Engineer: An arginine on a target helix, held between acidic side chains of a nanobody, marks this site. The target is a CoA-binding domain-containing protein from Actinomycetota, possibly just one domain of it.

Target sequence: MTELLDSPDPVIAVVGATDHPTKYGGIIYRDLKAKGYRVLAVNPGRSEVDGDRCWPSLADLPEAPTIVDIVVPPARTLRVLAECTELGYRNVWIQPGAADEAVRSYVAASDLNALIDACIMVRARTRS

Starting nanobody: EVQLVESGGGLVQAGGSLRLSCVASGITKKSIQMAWYRQPPGNERDWVATIVGRKPIYADSVKGRFTVSRDNAKNTLYLQMNSLEPEDTATYYCWDEDYDIWGQGTLVTVSS

The predicted pose of the binder on its target:
Amino acid sequence: MTELLDSPDPVIAVVGATDHPTKYGGIIYRDLKAKGYRVLAVNPGRSEVDGDRCWPSLADLPEAPTIVDIVVPPARTLRVLAECTELGYRNVWIQPGAADEAVRSYVAASDLNALIDACIMVRARTRS
Amino acid sequence: EVQLVESGGGLVQAGGSLRLSCVASGITKKSIQMAWYRQPPGNERDWVATIVGRKPIYADSVKGRFTVSRDNAKNTLYLQMNSLEPEDTATYYCWDEDYDIWGQGTLVTVSS
């Protein structure tokens, strides 16, 4: 999983991206953007995040993400994982607090390439 | 107004079976994610099973004994409970994530 962050042109979809200064969906989005990653904001309740266009769903994205970074409550995470399965987005990064027993059961019963309870900001290095 | 009504609870002997139903009314959009939870007497509400899209998932304590399914034409979620144990005694609640609503619950009592 973390090797994908070091690939030539990673595209990271941040599901749960927001402008809220203290919410992790906003902190992660701005951190990855500042580090030079191509980031796509996904949030059905927003048209913009950090001055960038925000898409309502993974299906609406302009390109396929390399990594789907999930920063939503556990119940919403299940919906996102089902969308990933349908769309063929196999690489999912589930942030701390975004997984519960049901989410773990879904991942265990799937062919998704999942990383659970790891913070993407800790692993993401500034790109040249 | 969207409402969920559970039914099918009752008293059953250990080893027996019950089928719970959760009928949704007032639905304008098909729900993607629905779940069963249970609350044992004097305890917190525990997750039992979820169906998301067409994929069922289960808590370890019920895997192999319980089956969640749905009939979209009837807007009904089912829980088939087999090989019931006294530890399955609880009020069973239906939850719809898309509307964020709960039913009122149906009591299941499993006697030893």

How do they meet?

Analyst: Every structure and outcome here is a prediction, with no binding measurement behind it. Numbering runs sequentially along each chain, not by an antibody scheme. That arginine, target Arg79, pairs with binder Glu97 and Asp98 in CDR3. Binder CDR1 reaches target Ala75 and Leu78, while CDR2 and framework Trp47 cover the helical stretch from target Glu101 to Ala109. Each design is compared with the reference, the best so far.

Engineer: What happens with binder Tyr58 to His and Glu97 to Arg?

Analyst: Computed binding goes down sharply, and no reliable pose emerges. Tyr58 hydrogen-bonds through its backbone to target Ser105, while Glu97 forms salt bridges with target Arg76 and Arg79. Arginine probably repels those partners, though the paired substitutions prevent assigning blame.

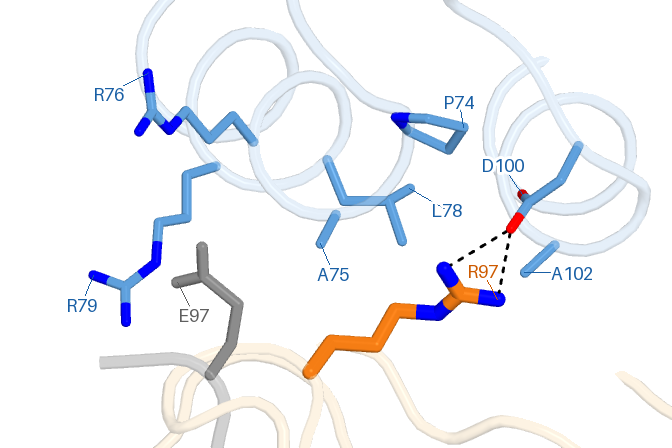
Glu97 to Arg near target Arg76 and Arg79, with the old side chain gray, the new orange and target residues blue. Here and below, any dashes link polar atoms that lie close in one sampled model; the text goes by what most predictions agree on, which may be fewer bonds.

Engineer: And Gln33 to Met, in CDR1?

Analyst: It ranks lower. Glutamine hydrogen-bonds to the backbone of target Ala75 and rests against Leu78 and Arg79. Methionine, lacking the amide, keeps only Leu78. Binder Asp60 gains a backbone hydrogen bond to target Glu101, but binder Lys55 and Glu97 lose some packing.

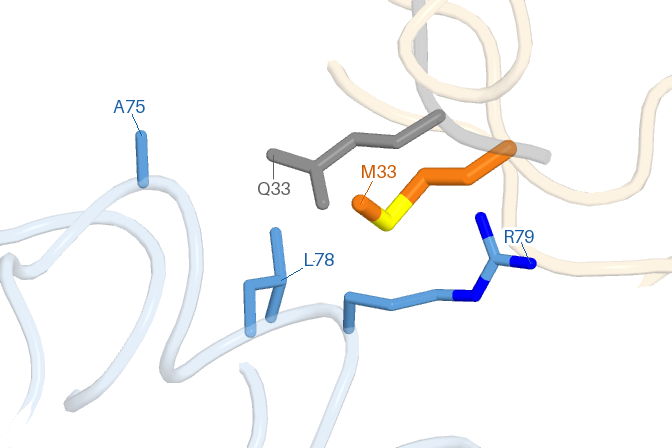
Gln33 to Met beside target Ala75, Leu78 and Arg79.

Engineer: What about Ile57 to Ser, in CDR2?

Analyst: That design ranks far lower and cannot be placed confidently. Isoleucine spans both helical stretches, touching target Leu78, Ala102, Ser105 and Tyr106. Small, polar serine probably leaves this largely hydrophobic patch unfilled.

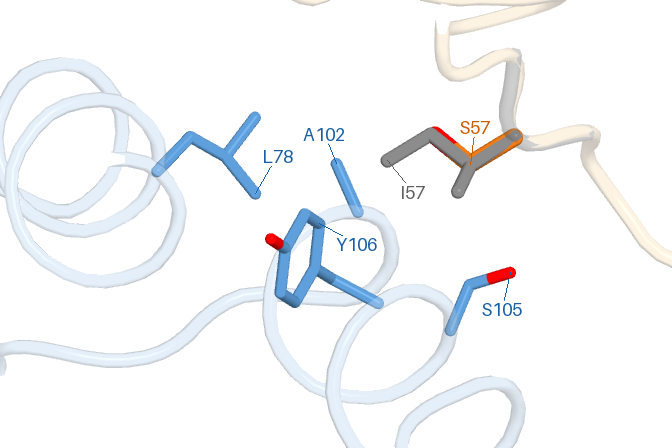
Ile57 to Ser, overlaid on the reference pose, among target Leu78, Ala102, Ser105 and Tyr106.

Engineer: Val52 to Arg together with Trp95 to Leu?

Analyst: Computed binding goes far down, leaving the pose uncertain. In the reference, Val52 touches target Tyr106 and Trp95 covers target Ala75. Either a long, charged side chain at a nonpolar contact or the loss of the broad ring could be responsible.

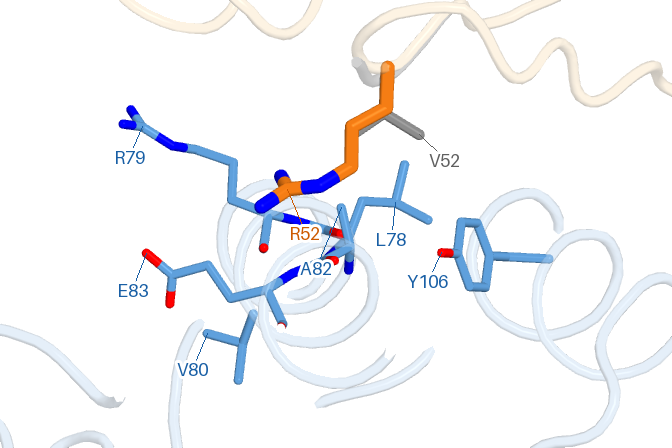
Val52 to Arg, overlaid on the reference pose, near target Leu78, Ala82 and Tyr106.

Engineer: How does Lys30 to Pro with Glu97 to Asp fare?

Analyst: It ranks lower. Position 30, in CDR1, makes no lasting target contact either way. Aspartate retains the salt bridges to target Arg76 and Arg79 but loses glutamate's packing against Ala75 and Arg79. Shorter reach may matter, although proline could also contribute.

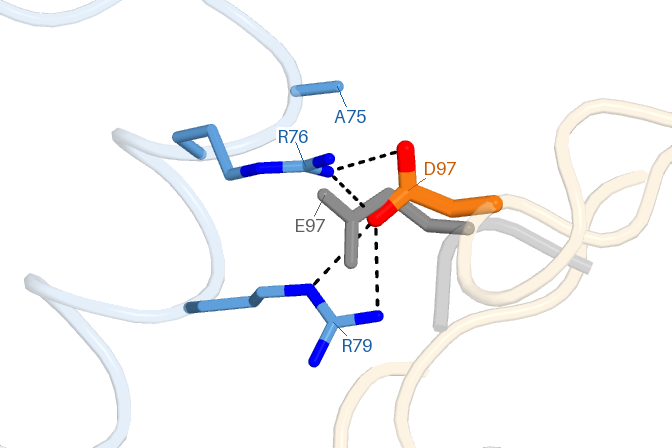
Glu97 to Asp beside target Ala75, Arg76 and Arg79.

Engineer: Ile57 to Phe plus Trp95 to Val?

Analyst: This ranks far lower, without a dependable pose. Phenylalanine is hydrophobic but may crowd isoleucine's space between target Leu78 and Tyr106. Valine offers much less surface to target Ala75 than tryptophan does, so either substitution could hurt.

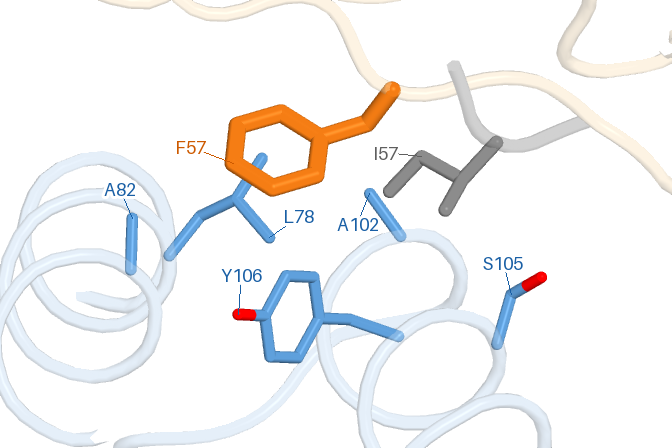
Ile57 to Phe among target Leu78, Ala102 and Tyr106.

Engineer: And Ile57 to Tyr with Tyr58 to Gly?

Analyst: Computed binding goes down steeply, and the placement is unresolved. Tyrosine may be too bulky for isoleucine's patch. Glycine could still make the backbone hydrogen bond to target Ser105, but its flexibility may loosen the strand.

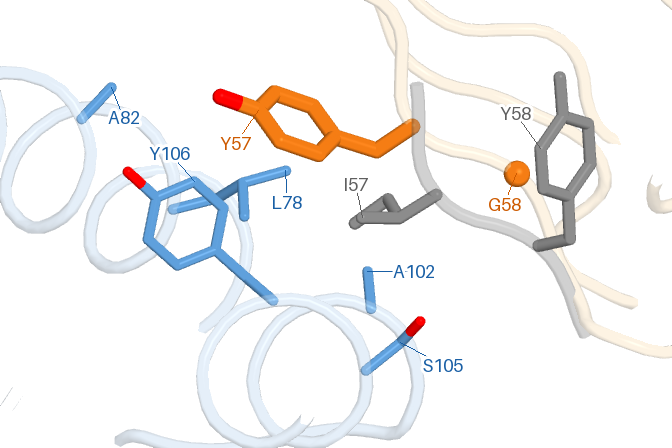
Ile57 to Tyr and Tyr58 to Gly near target Leu78, Ser105 and Tyr106.

Engineer: What if the acids swap, Glu97 to Asp and Asp98 to Glu?

Analyst: The design ranks lower. Position 97 keeps target Arg79 but loses Arg76 and Ala75, and position 98 gives up its salt bridge to Arg79. Binder Ile57 also slips off target Ser105. Net charge is unchanged, so placement of the acids seems to matter.

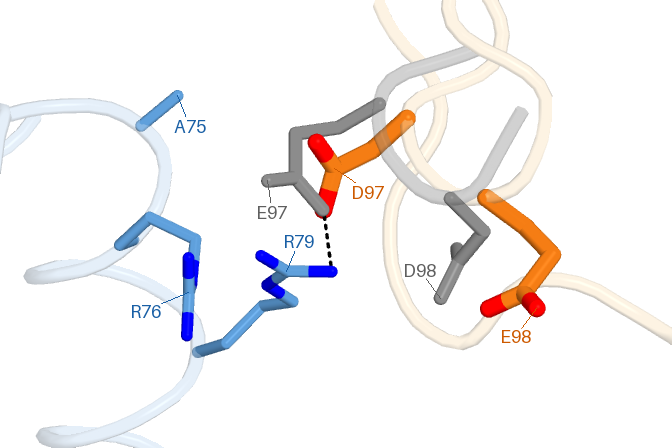
Glu97 to Asp and Asp98 to Glu near target Arg76 and Arg79.

Engineer: Asp98 to Tyr alone?

Analyst: Computed binding goes down. The salt bridge to target Arg79 disappears, and neutral tyrosine finds no stable partner, suggesting that the charge is useful. Binder Lys55 and Ile57 also lose packing against target Ala109 and Ser105, respectively.

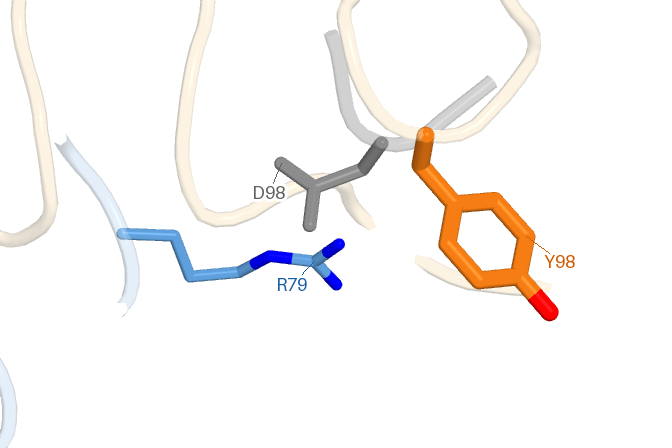
Asp98 to Tyr beside target Arg79.

Engineer: What about Met34 to Thr, in CDR1?

Analyst: It ranks higher and becomes the reference. Neither residue consistently touches the target, and binder Glu97 loses its contact with target Ala75, so the contacts do not explain the gain.

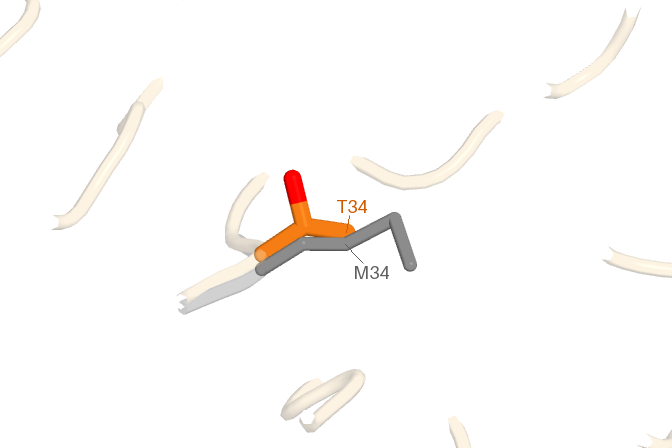
Met34 to Thr, with no target residue close enough to draw.

Engineer: With Thr34 carried forward, what does Gln33 to Met do?

Analyst: Computed binding goes down. Methionine lies against target Ala75, Leu78 and Arg79, but glutamine's hydrogen bond to the Ala75 backbone is gone. Broader packing apparently cannot replace it.

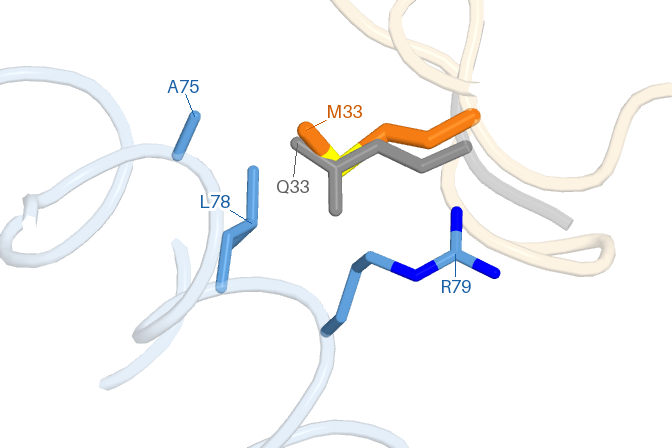
Gln33 to Met near target Ala75, Leu78 and Arg79.

Engineer: Lys30 to Pro together with Lys55 to Met?

Analyst: Computed binding goes up, and both substitutions join the reference. Pro30 has no steady partner on the target. In CDR2, Met55 forfeits lysine's hydrogen bond to the target Ala109 backbone, keeps the packing against Tyr106 and Ala109, and adds Ser110. An uncharged chain may suit that surface, but this pair cannot establish credit.

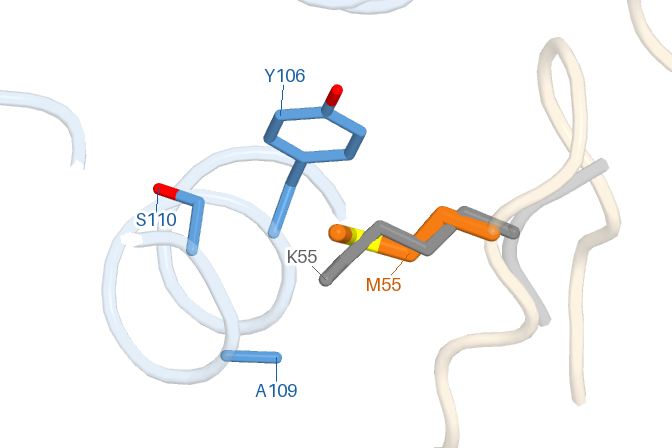
Lys55 to Met beside target Tyr106, Ala109 and Ser110.

Engineer: And Gln33 to Phe?

Analyst: It ranks far lower. The ring touches target Leu78, Arg79 and Ala82 but cannot hydrogen-bond to Ala75, which is probably the main cost. Binder Val52 gains contact with target Ala82, while binder Ile32 loses target Arg79.

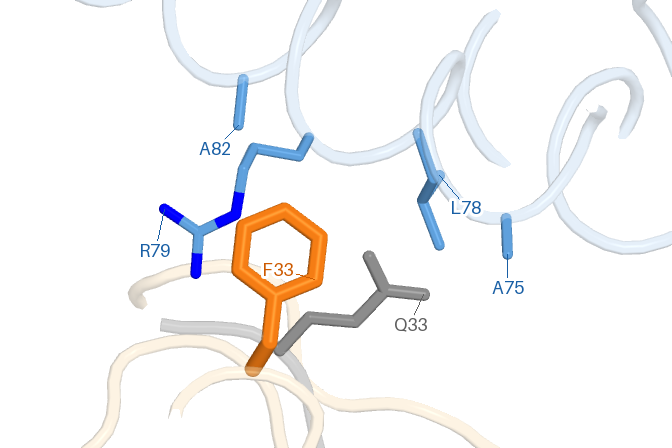
Gln33 to Phe near target Ala75, Leu78, Arg79 and Ala82.

Engineer: What about reverting Met55 to Lys, keeping Pro30?

Analyst: That ranks lower, so methionine itself is favored. Lysine recovers its hydrogen bond to target Ala109 but loses Ser110. Binder Gln33 gains a hydrogen bond to the target Arg79 backbone, and binder Asp60 no longer sits near the like-charged target Glu101. Methionine's fit apparently outweighs those benefits.

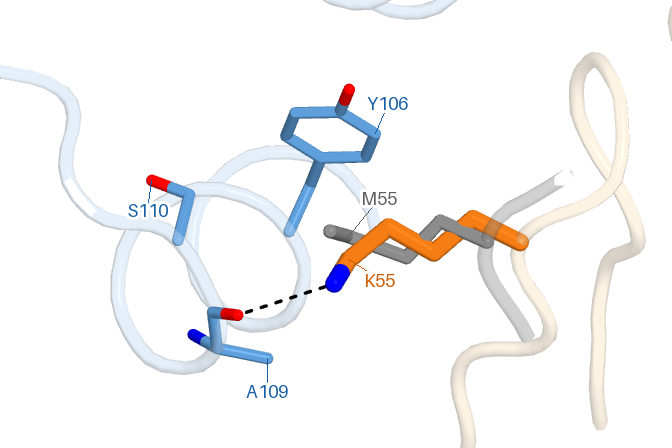
Met55 to Lys beside target Tyr106, Ala109 and Ser110.

Engineer: How does Gln33 to Met fare on this reference?

Analyst: Computed binding goes down sharply. Methionine touches target Leu78 and Arg79, without the Ala75 hydrogen bond. The losses spread: binder Ile32 leaves target Arg79, Met55 leaves target Ser110, and Glu97 loses its salt bridge to target Arg76.

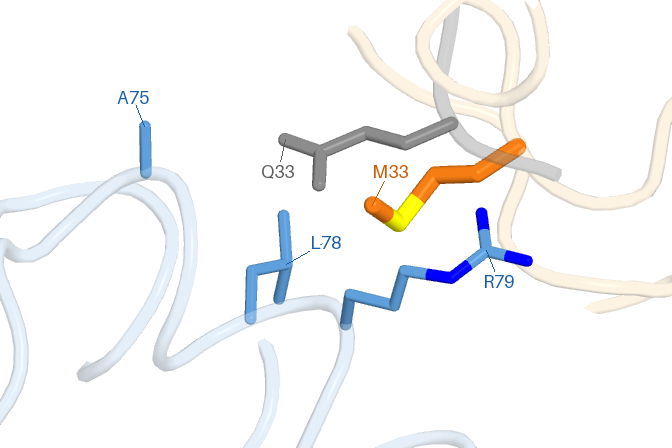
Gln33 to Met with target Ala75, Leu78 and Arg79.

Engineer: And Gln33 to Met combined with Met55 to Lys?

Analyst: The pair ranks far lower. Met33 trades the hydrogen bond for added packing against target Ala75 and Arg79, while Lys55 bonds to target Ala109 and loses Ser110. Each substitution is unfavorable alone, and neither rescues the other.

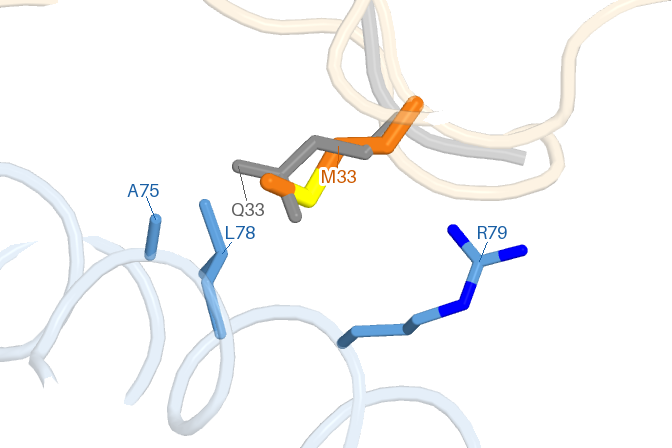
Gln33 to Met alongside target Ala75, Leu78 and Arg79.

Engineer: Gln33 to Lys?

Analyst: Computed binding goes far down, with no trustworthy pose. Lysine can donate hydrogen bonds, but it probably cannot reproduce glutamine's fit at target Ala75 and Leu78, and it brings positive charge near Arg76 and Arg79.

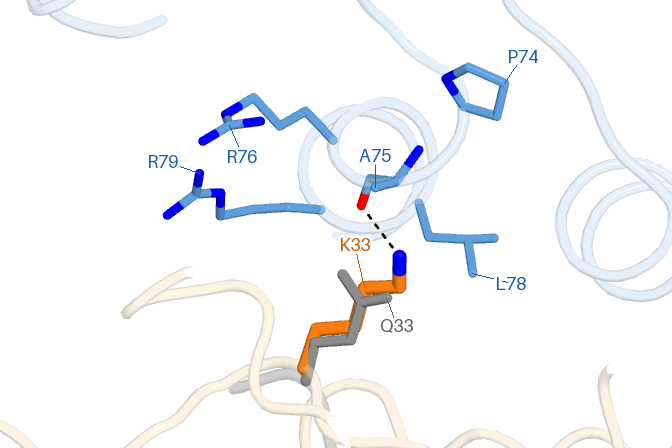
Gln33 to Lys near target Ala75, Arg76, Leu78 and Arg79.

Engineer: Which design comes out best overall?

Analyst: The one carrying Lys30 to Pro, Met34 to Thr and Lys55 to Met. It ranks far higher than the start, with a confidently predicted interface.

Its sequence: EVQLVESGGGLVQAGGSLRLSCVASGITKPSIQTAWYRQPPGNERDWVATIVGRMPIYADSVKGRFTVSRDNAKNTLYLQMNSLEPEDTATYYCWDEDYDIWGQGTLVTVSS

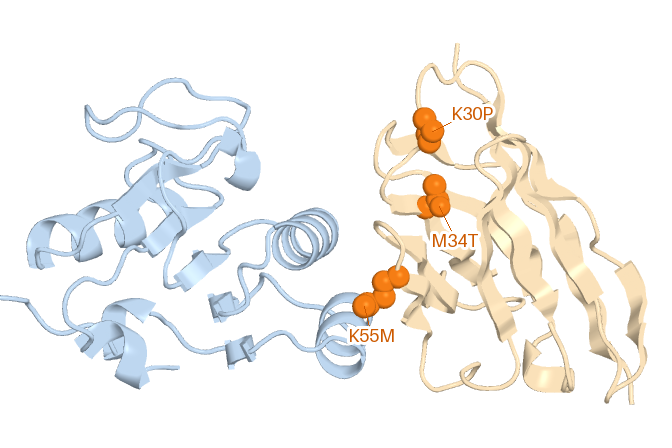
The final complex, with the target pale blue, the binder pale orange and side chains differing from the start as orange spheres.

Engineer: What does this target want from a binder?

Analyst: The predictions favor a hydrophobic center with precisely placed polar groups beside it. Binder Ile57 fills the patch between target Leu78 and Tyr106, flanked by binder Val52 and Trp47, while Trp95 covers target Ala75 and the Tyr58 backbone bonds to target Ser105. Gln33 supplies an amide for the target Ala75 backbone, and Glu97 and Asp98 supply acids for the target arginines. Methionine is preferred to lysine at binder position 55. Thr34 helps for unclear reasons, and Pro30 has no demonstrated benefit of its own.

The predictions disfavor replacing Gln33 with a hydrophobic or positive side chain, shrinking Ile57 to serine, swapping the acids, or exchanging Asp98 for tyrosine. Aromatics at 57, arginine at 52 or 97, and smaller residues at 95 also look risky, though that evidence comes only from paired substitutions.